Client: What are the target and the starting binder?

Consultant: The target is an Sm domain-containing protein from Sar, possibly just one domain of it: MVSSLVTEPLDLIRLSLDEQVFVKCRGNRELKGTLYAYDPHMNMVLGNVEETYYEEESKSNTQNSEKKLKKRRIEMLFLRGDLIILVKPAVKLGKST

The binder is a 79-residue minibinder that starts as: MSLEEFLIEFLEELEEVEDEEELEEVVEDFAEKSDYQPKIEFENDNLYVIVRDKKDGKERKVEIEPDKDYLEKFEEALQ

Modelled complex:
């Protein structure tokens, strides 16, 4: 049995330098942007970021899962690694031709 | 010092700043030791660092992950 660990978070992050990444953060925040820098603590500098934030301040009809979805663009964002739940590369693997 | 390295180090120092005088000292220290001139701005409840590359004058605007207690301190200091 071969256990390949190429999918470790830091390995995926390193391969994603200067590439689009998807980051899910605590507090119902999702980020899509270009990874400019990171460190061993997974602090990140992201560029050209689209932030999607779910606001739970629905006034009357909170029965369904229709939360207000707020989107904004951030030219460059410093993100603390402690807030990161998940990092995914936006580039599909396996094809270069 | 690269821009990305500058940003990481500068932003780590900003977490320890407690007042405007310390903020100015950190800004001046980092400006002197790098090719970048940082500036702090507060806009629409968001904290920003404006980083100017001294060589070509290009500016980058970096949003700092919001920390409501931290933002409140800067808002009062800038008042």

Client: Where do they meet?

Consultant: Mostly on the target's strands. The binder's strand 3 pairs with the backbone of target M76 and F78, near the hydrophobic I74, L77 and L79 and the charged R29 and R72. The binder's helix 1 covers target Y36, A37, V45 and F78, with D39 and R80 close by. All structures and binding changes here come from a computer model, and none is measured.

Client: What does E4W/L11Q/K61G do to the starting binder?

Consultant: Predicted affinity falls sharply, and no reliable complex emerges. Binder E4 lay against target Y36 and A37, L11 against F78, and K61 only grazed M76. Putting polar glutamine beside F78 may be costly, as may a flexible glycine in a strand, but the effects can't be separated.

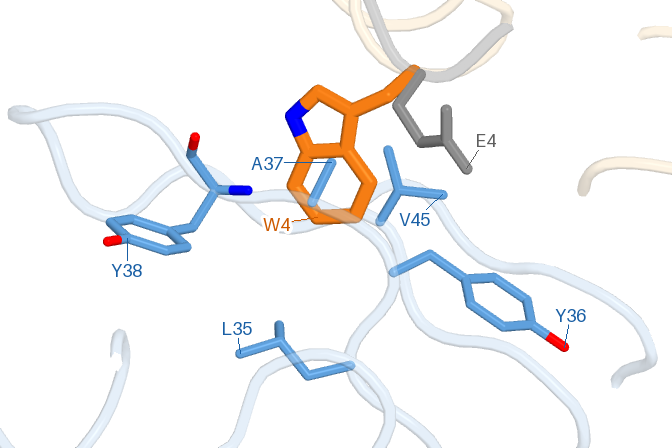
E4W overlaid on the earlier pose near target Y36, A37 and V45, with the old side chain gray, the new one orange and target residues blue. Here and below, any dashes link polar atoms that lie close in one sampled model; only those that persist from model to model count as bonds in the text.

Client: And E4W/K61M/E63I?

Consultant: This is computed to be strongly unfavorable, again without a trustworthy pose. Binder E63 had a salt bridge to target R72, which isoleucine cannot make. Bulky W4 is common to both steps and so is a suspect, though both also alter K61.

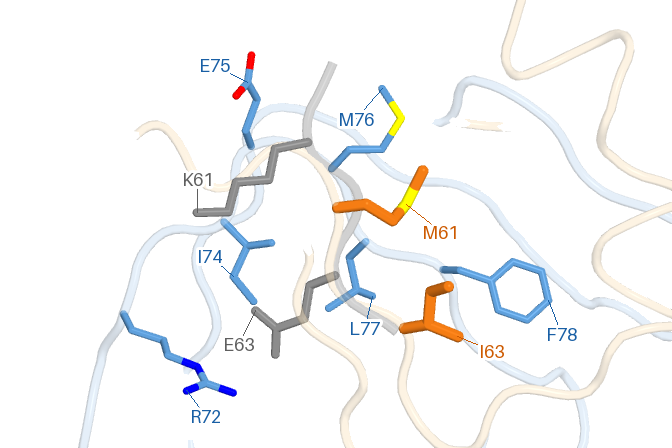
E63I and K61M beside target R72, I74, M76, L77 and F78.

Client: What about E12N/E63L?

Consultant: Predicted affinity rises, and this becomes the current lead. Binder E12 sat near the like-charged target D39, whereas neutral N12 hydrogen-bonds to D39 and N43. L63 keeps the strand pairing and offers a hydrocarbon side chain to target I74 and L77, while binder E65 takes over the salt bridge to R72. Either mutation could account for the gain.

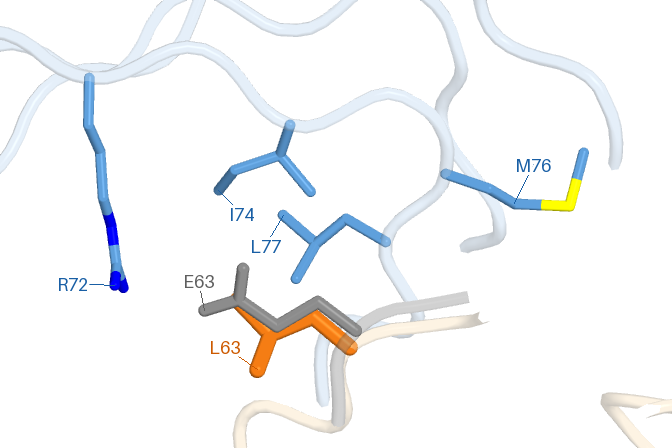
E63L among target R72, I74, M76 and L77.

Client: How does L3E/E15D compare with that lead?

Consultant: It is computed to be unfavorable. Binder L3 rested on target M76, and glutamate finds no lasting partner there. The shorter D15 keeps the salt bridge to target R80 but no longer lies along its side chain. Losing the hydrophobic contact at position 3 is a plausible cause.

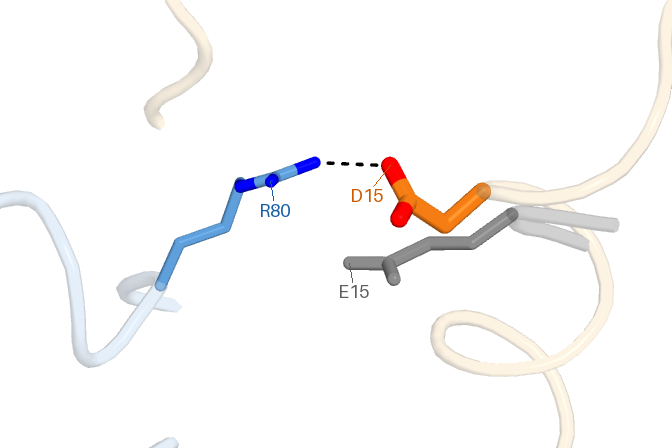
E15D next to target R80.

Client: What happens with L11K/K61M?

Consultant: Predicted affinity falls a long way, and the model cannot place the binder with confidence. Binder L11 covered target F78, while K61 hardly reached M76. I suspect the cost of burying a charge against that ring, although M61 also featured in an earlier loss.

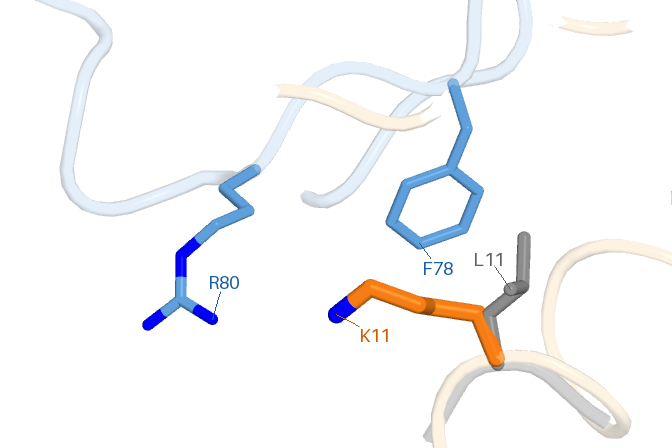
L11K near target F78 and R80.

Client: And I8L/E65V?

Consultant: Predicted affinity is essentially unchanged, so the lead stays. Binder L8 covers much the same patch as isoleucine, trading target D39 for N43. V65 still touches target L77 and L79 but loses the salt bridges to R29 and R72 and a backbone hydrogen bond to R80. It also removes a like charge near target E51, which may compensate.

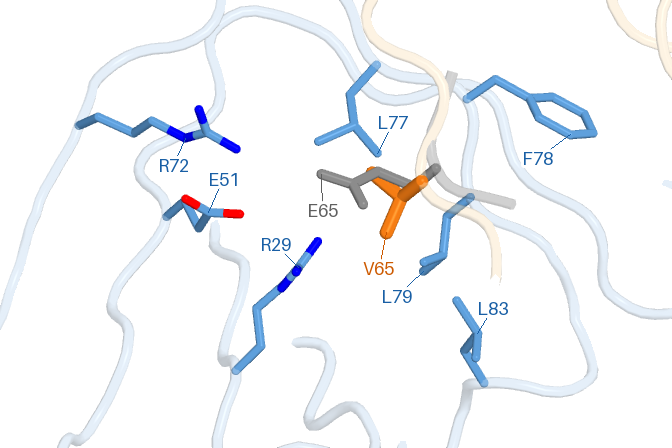
E65V facing target R29, E51, R72, L77 and L79.

Client: What does V62K/P66N give?

Consultant: The pair is computed to be highly unfavorable, with no dependable binding mode. Binder V62 nestled against target M76 and L77, a hydrophobic spot that probably suits lysine poorly. P66 only brushed target R80 and L83, but replacing it could also loosen the binder's loop.

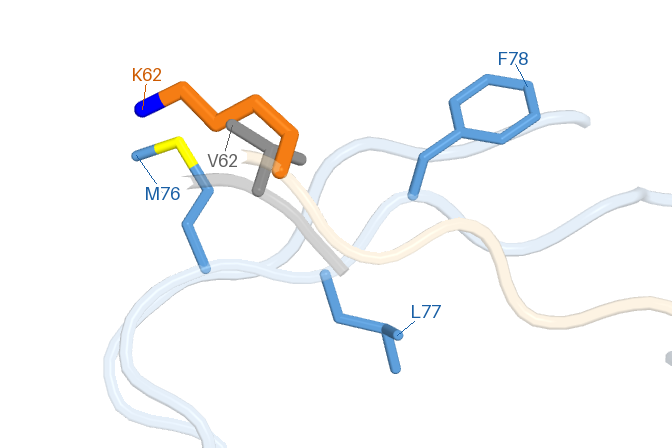
V62K alongside target M76, L77 and F78.

Client: How about K61H/E65R?

Consultant: Predicted affinity falls. Binder H61 is as marginal to target M76 as lysine was. R65 gains a salt bridge to target E51, but it brings positive charge up to R29 and R72, which glutamate had paired with. That repulsion is the likelier explanation.

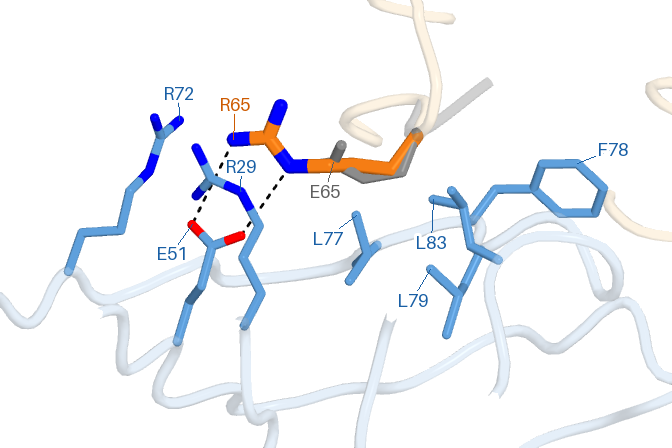
E65R amid target R29, E51 and R72.

Client: What comes of I8L/E15D?

Consultant: The combination is computed to be about neutral and isn't kept. Binder L8 retains the contacts of isoleucine and adds target N43, while D15 still pairs with R80. Since E15D is tolerated here, L3E looks the more likely cause of their earlier joint loss.

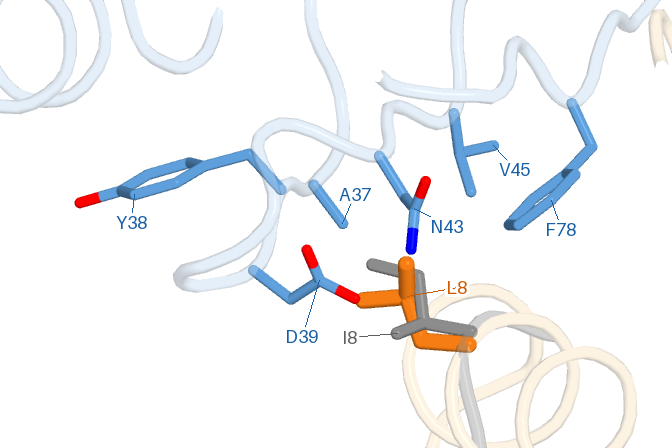
I8L over target A37, Y38, D39, N43, V45 and F78.

Client: And E15M/E65Q?

Consultant: Predicted affinity holds roughly level, leaving the lead in place. Binder M15 lies against target R80 without a salt bridge, and Q65 keeps L77 and L79 while giving up its pairing with R29 and R72. Those salt bridges appear dispensable, perhaps because water competes for exposed charges.

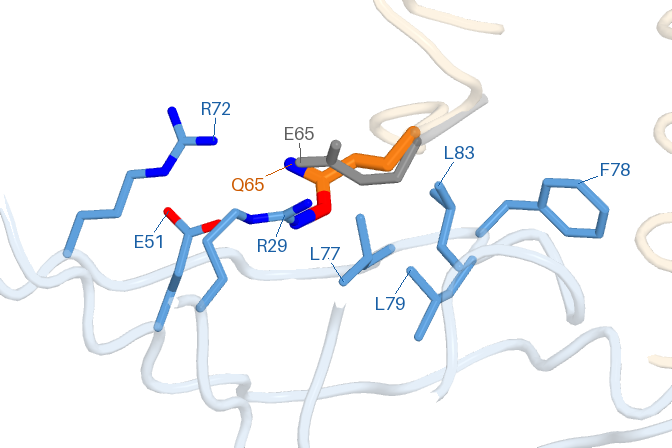
E65Q near target R29, R72, L77 and L79.

Client: What is the effect of E4D/L11F/K61L?

Consultant: Predicted affinity falls steeply, and the docking becomes uncertain. Binder E4 reached target Y36, A37 and V45, which aspartate may be too short to do. Phenylalanine keeps position 11 hydrophobic, but its rigid ring might crowd target F78. With K61 changed too, these remain guesses.

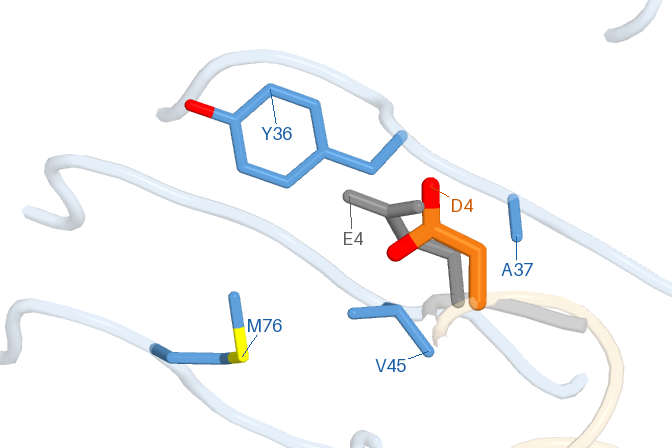
E4D by target Y36, A37, V45 and M76.

Client: What about I8W/L63M/E65H?

Consultant: Together they are computed to be unfavorable. Binder W8 reaches target M44 but leaves F78, M63 adds R72, and H65 loses L77 along with the salt bridges. Binder L3, E4 and L7 also lose contact with target M76 or V45, suggesting that the large tryptophan lifts helix 1 away.

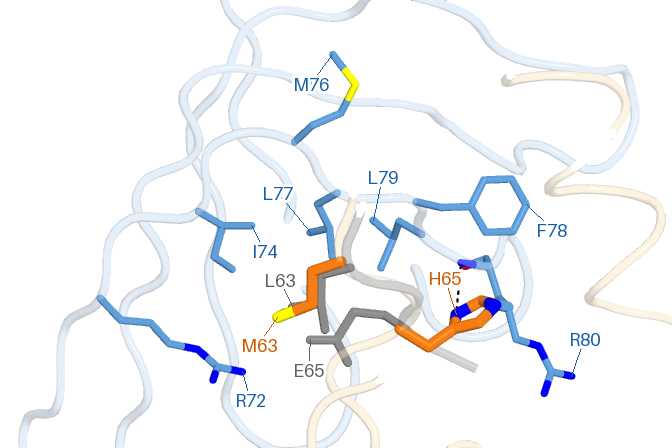
E65H and L63M along target R72, I74, L77, L79 and R80.

Client: And L7M/I8L/L63Y?

Consultant: Here predicted affinity falls heavily. Binder M7 only skims target V45, where leucine sat firmly, and L3 and E4 slip off M76 and V45. Y63 keeps the same partners as leucine, so the contacts don't show whether it contributes. I8L was tolerated before, which points toward the other mutations.

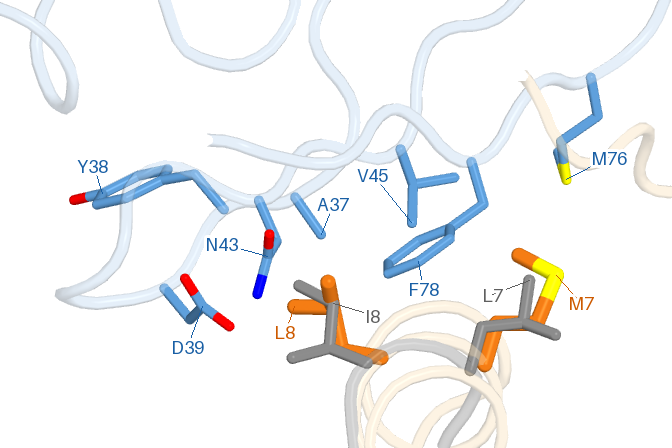
I8L and L7M near target A37, Y38, V45 and F78.

Client: How does I8Y/L63W/I64W fare?

Consultant: It is computed to be very unfavorable, and no convincing complex forms. Binder I8 and I64 both touched target F78, while L63 met I74 and L77. Large aromatics at all these positions probably overfill a close-fitting interface.

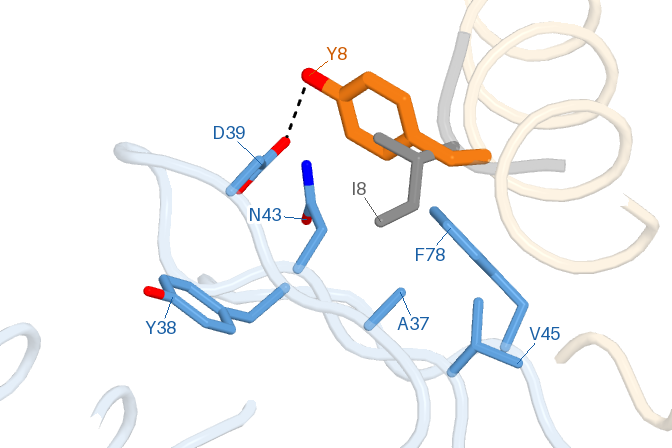
I8Y beside target A37, Y38, D39, V45 and F78.

Client: What does E4P/E65M/D67S do?

Consultant: Predicted affinity rises, making this the current lead. Binder M65 lies across target R29, L77, L79 and L83 and keeps the backbone hydrogen bonds to F78 and R80. S67 removes a like charge near target D82. P4 stays on target Y36 and V45, and proline is often comfortable at the start of a helix. Each could help, but none is isolated.

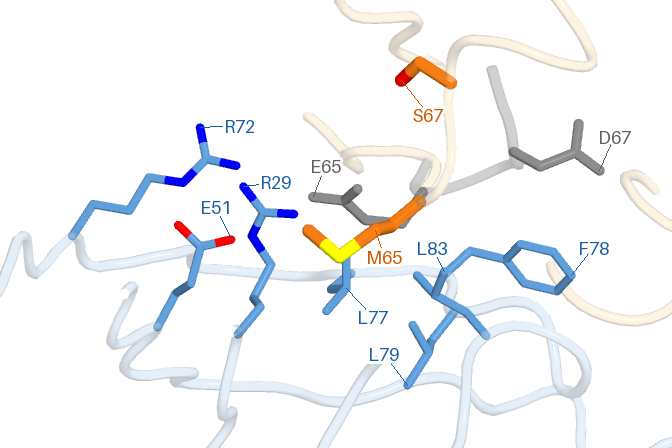
E65M and D67S, with target R29, L77, L79 and L83.

Client: And L3E/I64F on that lead?

Consultant: A large fall in predicted affinity follows. Binder position 3 again lets go of target M76. F64 keeps F78 and adds R80, yet binder P4 loses target V45 and M65 loses L83. The bigger ring may shift the binder, compounding the likely cost of L3E.

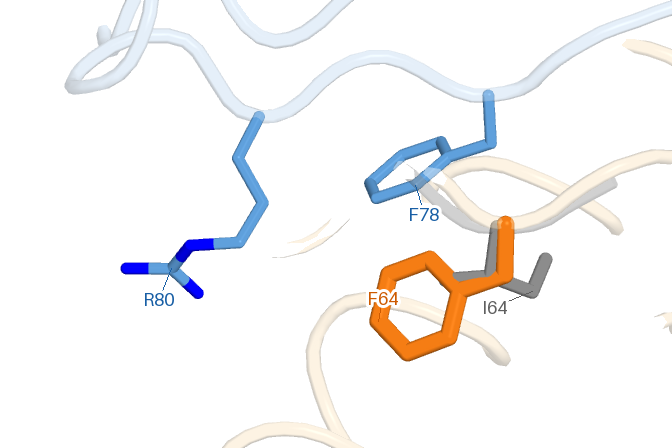
I64F next to target F78 and R80.

Client: What about I8T/K61I/Y70D?

Consultant: This set is computed to be severely unfavorable and leaves the pose unresolved. Binder I8 spanned target Y38, V45, F78 and their neighbors, a patch that smaller, polar threonine would probably cover poorly. Y70 leaned on target R80, and replacing it, or K61, might also disturb the binder's fold.

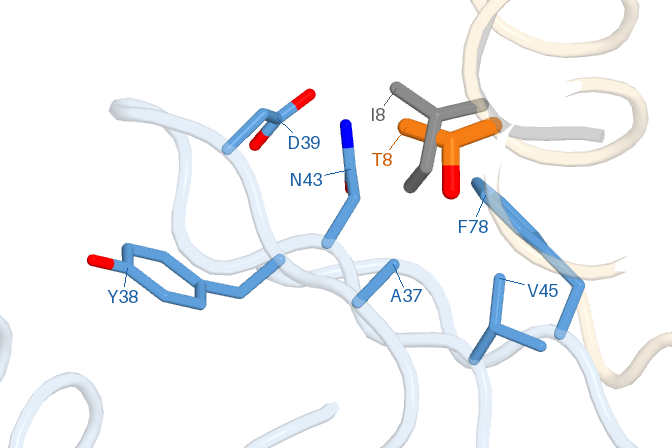
I8T near target Y38, D39, N43, V45 and F78.

Client: How does L7E/I64K/D69E turn out?

Consultant: Predicted affinity falls drastically, with no credible arrangement of the chains. Binder L7 touched target V45 and M76, and I64 touched F78, so both new charges would land on hydrophobic surface. That seems more disruptive than lengthening D69, which formed a salt bridge with target R80.

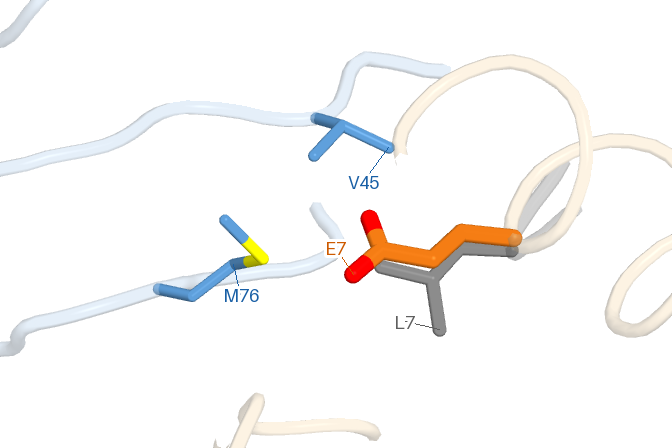
L7E overlaid on the earlier pose near target V45 and M76.

Client: And L7V/L11M?

Consultant: The pair is computed to be favorable and becomes the current lead. Binder V7 keeps target V45 and exchanges M76 for F78. M11 stays on F78, and binder V62 now reaches it too. A smaller residue next to a flexible one may let the binder settle around that ring, though the credit can't be divided.

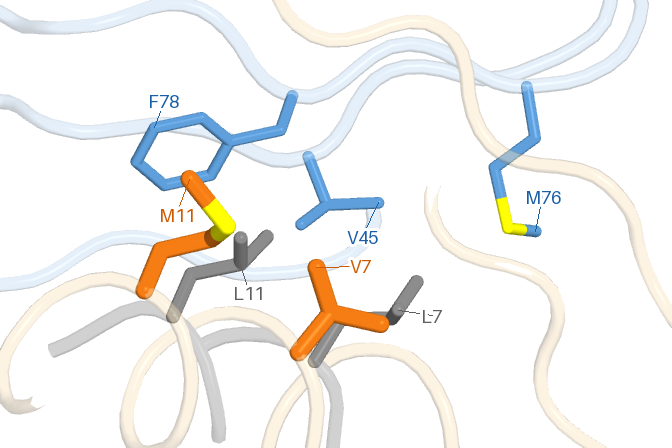
L7V and L11M around target V45, M76 and F78.

Client: Which design is best overall?

Consultant: That one. It carries E4P/L7V/L11M/E12N/E63L/E65M/D67S, with a confidently modelled interface and predicted affinity far above the start. Its sequence is: MSLPEFVIEFMNELEEVEDEEELEEVVEDFAEKSDYQPKIEFENDNLYVIVRDKKDGKERKVLIMPSKDYLEKFEEALQ

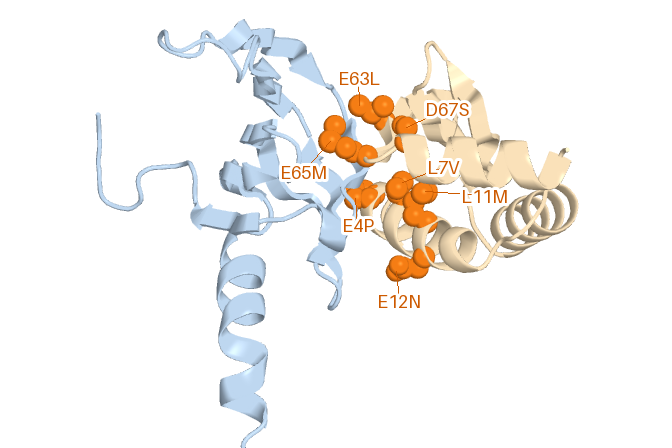
The whole final complex, with the target pale blue, the binder pale orange and side chains that differ from the start as orange spheres.

Client: So what does this target want from a binder?

Consultant: The predictions favor a hydrophobic enclosure of target F78, built from moderately sized side chains at binder positions 7, 8, 11, 62 and 64. Position 8 accepts isoleucine or leucine. Binder L3 and P4 extend that surface over target M76, Y36 and V45.

They also favor backbone pairing of binder positions 63 and 65 with target M76, F78 and R80, with leucine at 63 against I74 and L77, and methionine at 65 against L77 and L79. Near the target's acids, neutral polar residues appear suitable, such as binder N12 beside D39 and S67 near D82. Binder E15 and D69 pair with target R80, although the charge at 15 seems optional.

Client: And what should a design avoid?

Consultant: The predictions disfavor charges at binder positions 3, 7, 11, 62 and 64, arginine at 65, and large aromatics in the closely fitted positions. Every variant altering K61 also loses predicted affinity, which its faint contact doesn't explain. Because all these mutations come in combinations, the broad pattern is firmer than the verdict on any single residue.